Researcher: The target is the protein with UniProt accession C3NG28, or possibly one domain of it: MLIIIRPSGEIALKSPRSRRNFEHTLANNIRSVIKEGKIWRSQGVLFLEVNDNNKNIEELSKVFGIASFSPVMSIKSYNNNLEDIINKAKEVFAEIVKGKIFSVRAKRIGSHNFTSLDVQRKVGEALYPFSRGVNLENPEVEVFIEIRNDVAYFYYKIIKGPRGLPVGVAGKTVVLFSGGIDSPVATWMMMKRGSIPVILNFNLGGSVHRKFVLEELSVLRKWSGGHKLKLFIVNGTDVLIKLSQIEKRNRVVMLKRVMYKVAERLCDKANAKSITTGESLSQVSSQTMTNLYVTEYGIKYPIFRPLIGFDKEEIVELARKIGTYEYSIKLPEYCAISTKARTSVELDEVLKDEENLNIDYEKVLENSEVIEI

The starting binder is a nanobody, numbered sequentially along its chain rather than by an antibody scheme: EVQLVESGGGLVQPGGSLRLSCAASGFTVSSNYMSWVRQAPGKGLEWIGRIYTSGSTSYNPSLKSLVTISRDNSKNTLYLQMNSLRAEDTATYYCAREGKYLSDAFDIWGQGTTVTVSS

What is the site like?

Modeller: It combines target helices, bearing residues such as Ser207, Thr237, Leu240, Ile241 and Lys248, with loops around Gly205 and Tyr334. All structures and binding outcomes here are computed predictions, not experimental measurements. The starting nanobody has no reliable pose on the target.

Researcher: The first round makes Leu102Ile in the binder's CDR3 loop. What happens?

Modeller: It is predicted to bind just as poorly as the start. Moving the side chain's branch point leaves the binder without a dependable pose, and the change is dropped.

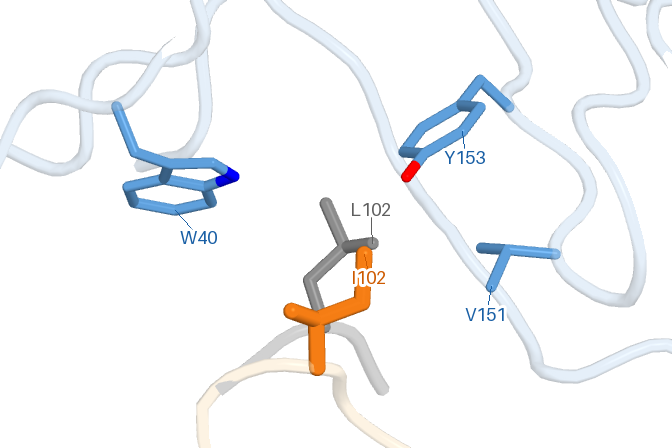
Leu102Ile near target Trp40, Val151 and Tyr153, with the old binder overlaid on the new pose, the old side chain gray, the new one orange and target residues blue. Throughout, dashed lines are the polar contacts of just the one model drawn; the text goes by what most predictions agree on, which may be fewer bonds.

Researcher: What about Arg50His in CDR2 with Leu102Glu?

Modeller: Predicted binding is equally poor. The pair makes the binder more negative, but gives no trustworthy interface to interpret.

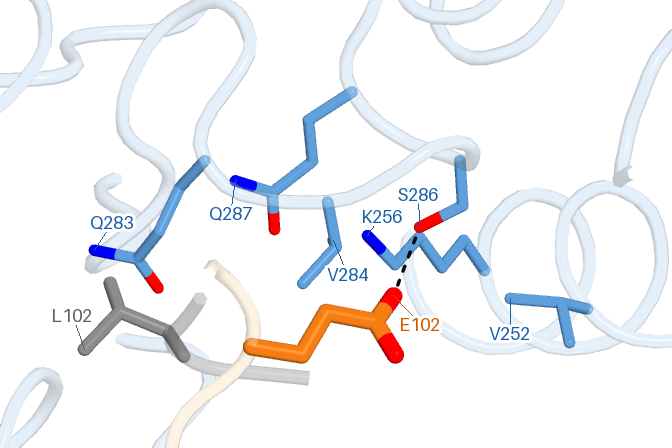
Leu102Glu with target Val252, Lys256 and Gln283.

Researcher: And Glu98Asp, Gly99Arg and Lys100Trp, all in CDR3?

Modeller: This too is predicted to bind no better. Shortening the acid, moving the positive charge and adding a ring leave the placement uncertain.

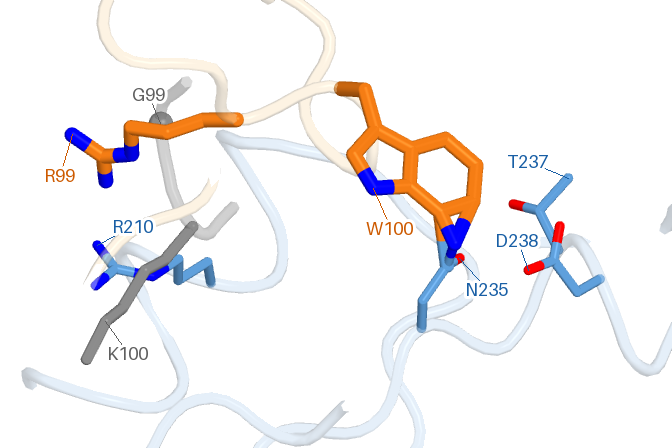
Lys100Trp and Gly99Arg with target Arg210, Asn235, Thr237 and Asp238.

Researcher: Suppose Lys100Trp comes with Leu102Ile and Ile108Tyr in the same loop?

Modeller: The prediction stays just as poor. The added aromatic surface finds no definite site, so the start remains the best design so far.

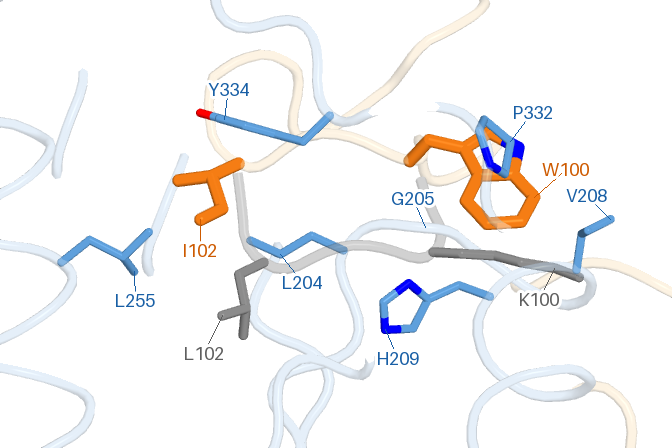
Leu102Ile and Lys100Trp with target Leu204, Val208, Leu255 and Tyr334.

Researcher: How do Ser56Asp in CDR2 and Lys100Arg in CDR3 fare?

Modeller: The nanobody is predicted to bind better, and both are kept. It now has a defined pose, with binder Asp56 hydrogen-bonding to target Ser207, and binder Arg100 lying against target Glu333 in a salt bridge. A polar anchor on each loop may fix the orientation, though their contributions cannot be separated.

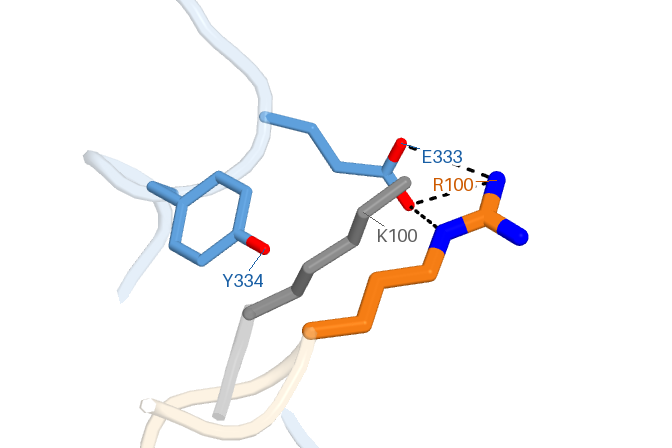
Lys100Arg with target Glu333 and Tyr334.

Researcher: On that design, what do Tyr33Met in CDR1, Arg50Phe in CDR2, and Ala105Leu and Phe106Glu in CDR3 do?

Modeller: That version is predicted to bind worse and is discarded. Beforehand, binder Tyr33 rests on target Tyr334, Arg50 hydrogen-bonds to target Thr237, Ala105 meets target Ser244, and Phe106 covers target Ile241. Afterwards the pose is unreliable. Losing a ring contact or a hydrogen bond, or putting an acid beside isoleucine, could each be responsible.

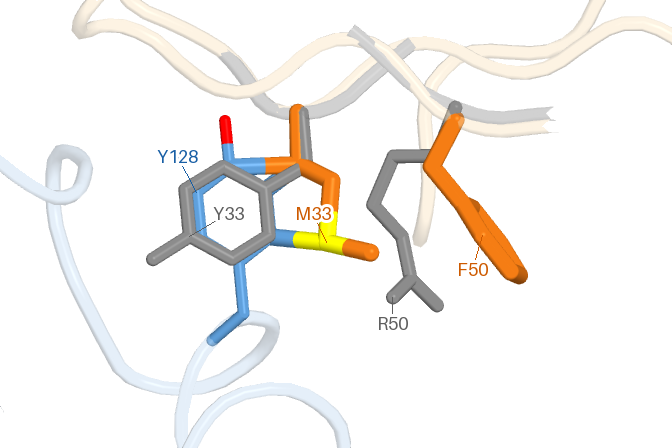
Tyr33Met and Arg50Phe with target Tyr128.

Researcher: Next come Val29Phe and Ser31Arg in CDR1, with Glu98Met and Asp104Glu in CDR3.

Modeller: The result is predicted to bind slightly better, so all four carry forward. The contacts do not explain why. Neither new CDR1 residue holds a contact, position 98 trades packing against target Tyr334 for a graze of target Leu240, and position 104 loses its salt bridge to target Lys248. Binder Arg100 and Leu45 also let go of target Glu333 and Ile241, respectively.

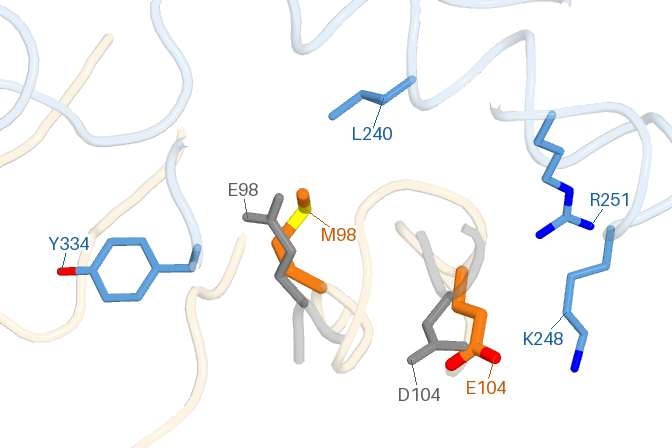
Asp104Glu and Glu98Met with target Leu240, Lys248, Arg251 and Tyr334.

Researcher: What follows from Tyr33Ile, Asp56Asn, Ser58Asn and Tyr101His, spread over all three loops?

Modeller: The binder is predicted to bind far worse, and none is kept. No credible pose remains, whereas before, Tyr33 lies on target Tyr334, Asp56 bonds to the side chain and backbone of target Ser207, Ser58 bonds to target Asn235, and Tyr101 leans on target Lys340. Asparagine accepts hydrogen bonds less strongly than aspartate, which may matter, but any of the four could contribute.

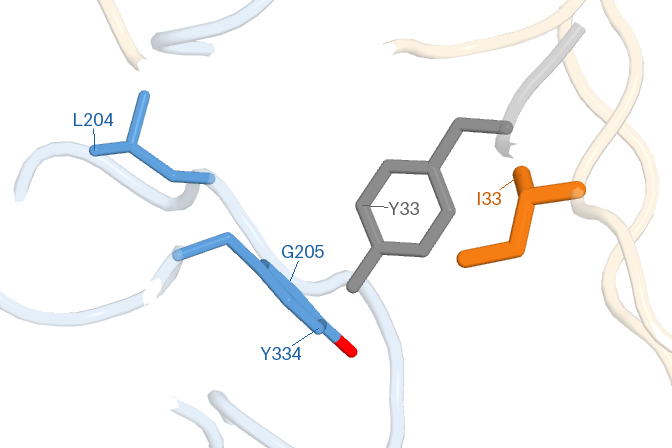
Tyr33Ile with target Leu204, Gly205 and Tyr334.

Researcher: And Asp56Gln together with Phe106Ile?

Modeller: That design is predicted to bind worse, so it is set aside. Its placement becomes uncertain. Glutamine is longer than aspartate and neutral, perhaps a poorer partner for target Ser207, while isoleucine may not span target Leu240, Ile241 and Ser244 as the phenyl ring does.

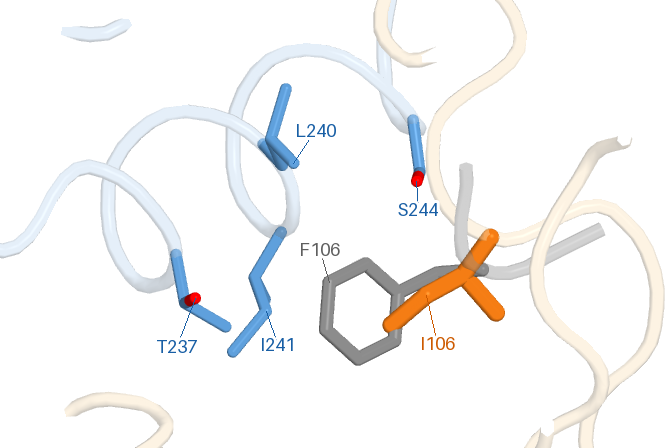
Phe106Ile with target Thr237, Leu240, Ile241 and Ser244.

Researcher: What of Asn32Tyr in CDR1, Ser58Asp in CDR2, and Met98Trp and Glu104Asp in CDR3?

Modeller: This is predicted to bind slightly better and becomes the best design so far. Binder Trp98 packs against target Thr237 and Leu240, where methionine only brushes the leucine, and Asp104 regains the salt bridge to target Lys248. Tyr32 makes no lasting contact. Position 58 swaps its bond to target Asn235 for contact with target Gly206, and Asp56 loses a bond to target Ser207, possibly offsetting some of the gain.

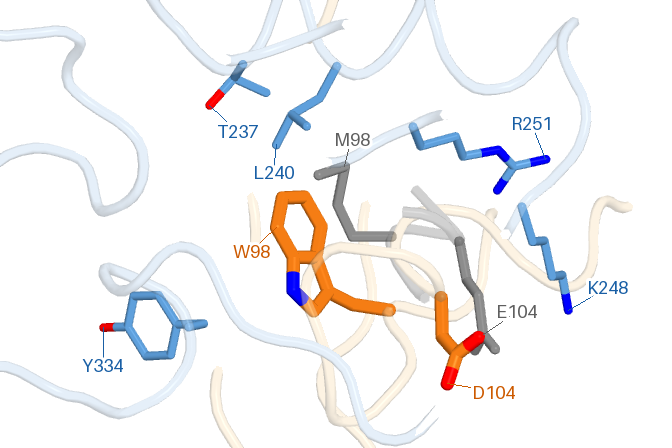
Met98Trp and Glu104Asp with target Thr237, Leu240, Lys248 and Tyr334.

Researcher: Within CDR3, how do Trp98Tyr and Ser103Asp compare?

Modeller: Predicted binding is about the same, and neither is adopted. The smaller ring only skims target Leu204, Leu240 and Tyr334. Binder Asp103 replaces serine's hydrogen bond to target Thr339 with bonds to the target backbone at Lys340 and Ala341. Added polar contact may balance the looser packing.

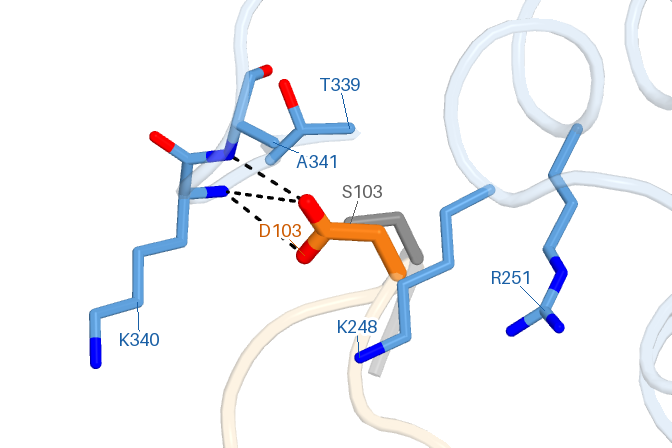
Ser103Asp with target Lys248, Arg251, Thr339, Lys340 and Ala341.

Researcher: What does Ala105Leu do alone?

Modeller: It makes little difference to predicted binding and is not kept. Alanine hardly reaches target Arg251, while leucine settles against target Leu240 and Ser244. However, the pose shifts and other contacts are exchanged, with binder Leu102 moving from target Leu240 to Arg251, so gains and losses may cancel.

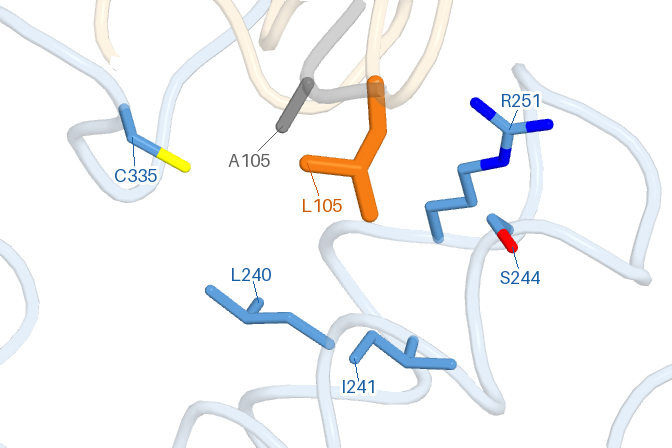
Ala105Leu with target Leu240, Ile241, Ser244 and Arg251.

Researcher: And Asp58Tyr with Ala105Met?

Modeller: The design is predicted to bind about as well, so the best design so far stands. Binder Tyr58 stretches along target Asn203 to Gly206, bonding to the backbone, and Met105 meets target Leu240 and Leu243. Binder Asp104 loses its salt bridge, which might offset the extra packing.

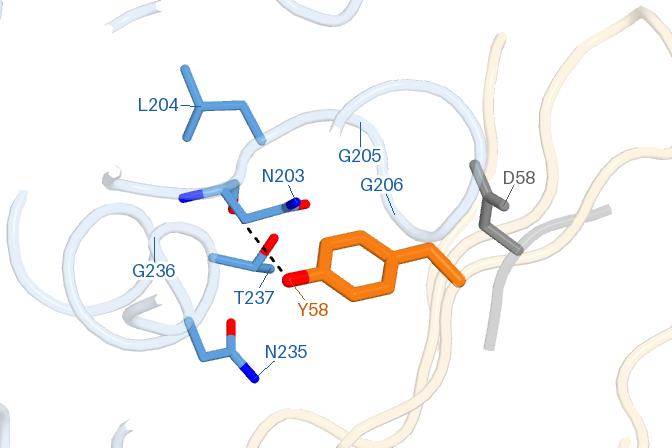
Asp58Tyr with target Asn203, Leu204, Gly205 and Gly206.

Researcher: This round combines Asp58Tyr, Ala105Leu, Ile108Ser and the framework change Asn60Asp. What is the outcome?

Modeller: It is predicted to bind far better, and all four are carried forward. In a shifted pose, binder position 58 leaves target Gly206 to lie across Asn235, Thr237 and Asp238, hydrogen-bonding to the last. Leu105 covers the hydrophobic target pair Leu240 and Ile241, and binder Tyr33 gains a backbone hydrogen bond to target Tyr334. Positions 60 and 108 have no steady contact before or after. Since neither Tyr58 nor Leu105 brings a gain in its earlier settings, they may work together, although indirect effects from the other two changes remain possible.

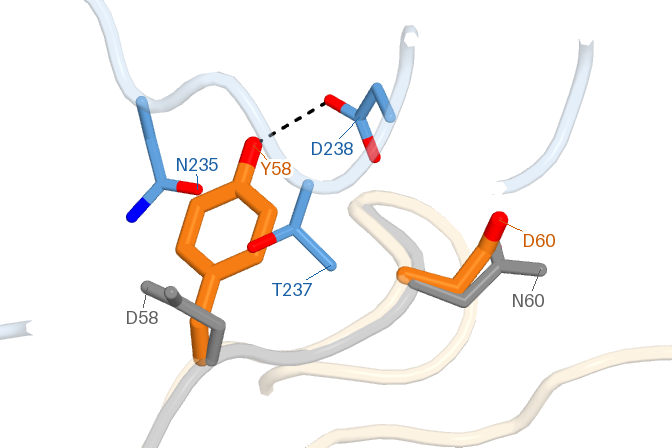
Asp58Tyr and Asn60Asp with target Asn235, Thr237 and Asp238.

Researcher: From there, what about Tyr58His, Asp60Asn and Ser103Glu?

Modeller: Predicted binding holds roughly level, and the changes are left behind. Histidine occupies tyrosine's patch, bonding to target Asn235 as well as Asp238. Binder Glu103 keeps serine's bond to target Arg251, which uses the binder's backbone, and still bonds to the target backbone at Lys340. That continuity may explain the tolerance.

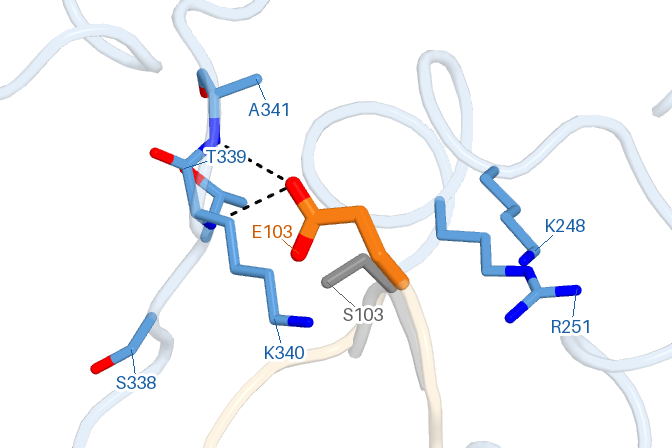
Ser103Glu with target Lys248, Arg251, Thr339 and Lys340.

Researcher: And Tyr58His by itself?

Modeller: It is predicted to bind much the same, so tyrosine stays. Both rings cover target Asn235, Thr237 and Asp238 and bond to the aspartate, suggesting that either polar aromatic suits this patch.

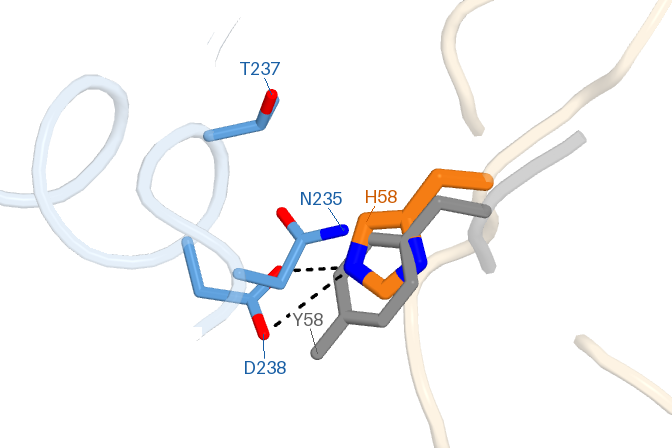
Tyr58His with target Asn235, Thr237 and Asp238.

Researcher: How does Asp60Asn with Leu102Ile turn out?

Modeller: There is no clear change in predicted binding, and neither is retained. Position 60 still makes no stable contact. Binder Leu102 touches target Arg251, Val252 and Leu255, whereas isoleucine touches target Leu240, Val252 and Ile337. Both keep a backbone-to-backbone bond with target Ser338, so this largely hydrophobic pocket seems to accept either shape.

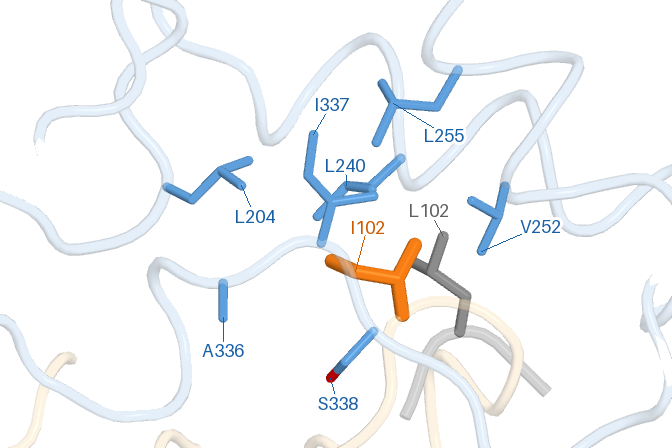
Leu102Ile with target Leu240, Val252, Leu255, Ile337 and Ser338.

Researcher: What happens with Asp56Ser, Ser103Trp and Asp104Gln?

Modeller: The nanobody is predicted to bind far worse, and the changes are dropped. It can no longer be placed reliably. The acids that engage target Ser207 and Lys248 are gone, and tryptophan may be too bulky for serine's niche between target Lys248 and Ala341. These causes cannot be told apart.

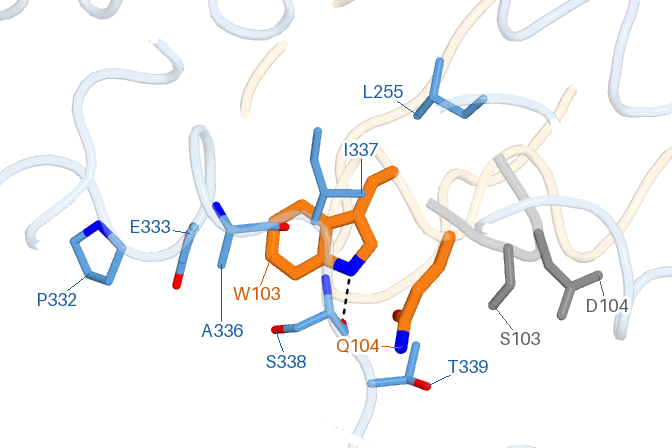
Ser103Trp and Asp104Gln with target Leu255, Glu333, Ile337 and Thr339.

Researcher: Which design is best overall?

Modeller: The one from the round combining Asp58Tyr, Asn60Asp, Ala105Leu and Ile108Ser: EVQLVESGGGLVQPGGSLRLSCAASGFTFSRYYMSWVRQAPGKGLEWIGRIYTSGDTYYDPSLKSLVTISRDNSKNTLYLQMNSLRAEDTATYYCARWGRYLSDLFDSWGQGTTVTVSS

It is predicted to bind far better than the start, with a confidently modelled interface. Relative to the start, it carries Val29Phe, Ser31Arg, Asn32Tyr, Ser56Asp, Ser58Tyr, Asn60Asp, Glu98Trp, Lys100Arg, Ala105Leu and Ile108Ser.

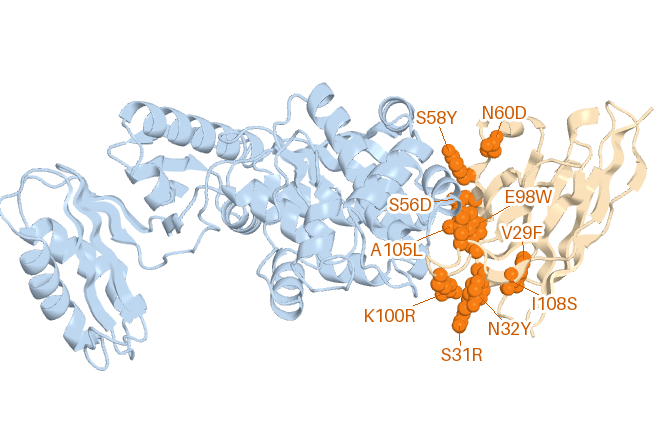
The whole final complex, with the target pale blue, the binder pale orange and side chains that differ from the start as orange spheres.

Researcher: So what does this target want from a binder?

Modeller: The predictions favor a hydrophobic centre with polar anchors around it. Binder Trp98, Leu105, Phe106 and framework Trp47 cover the target helix at Thr237, Leu240 and Ile241, while leucine or isoleucine at 102 sits by target Val252. Binder Tyr33 and Tyr101 lay their rings against target Tyr334 and the loop around Thr339, respectively.

Around that centre, they favor Asp56 at target Ser207, Arg50 at the target's Leu204 backbone, and tyrosine or histidine at 58 beside target Asp238. Binder Arg100 and Asp104 pair with target Glu333 and Lys248, though one slight predicted gain comes despite losing both bridges. Position 103 accommodates serine or an acid.

The main thing to avoid is replacing Asp56: every such variant loses its pose, although always alongside other changes. With the same caveat, the predictions argue against removing the rings at 33 and 106 or putting tryptophan at 103.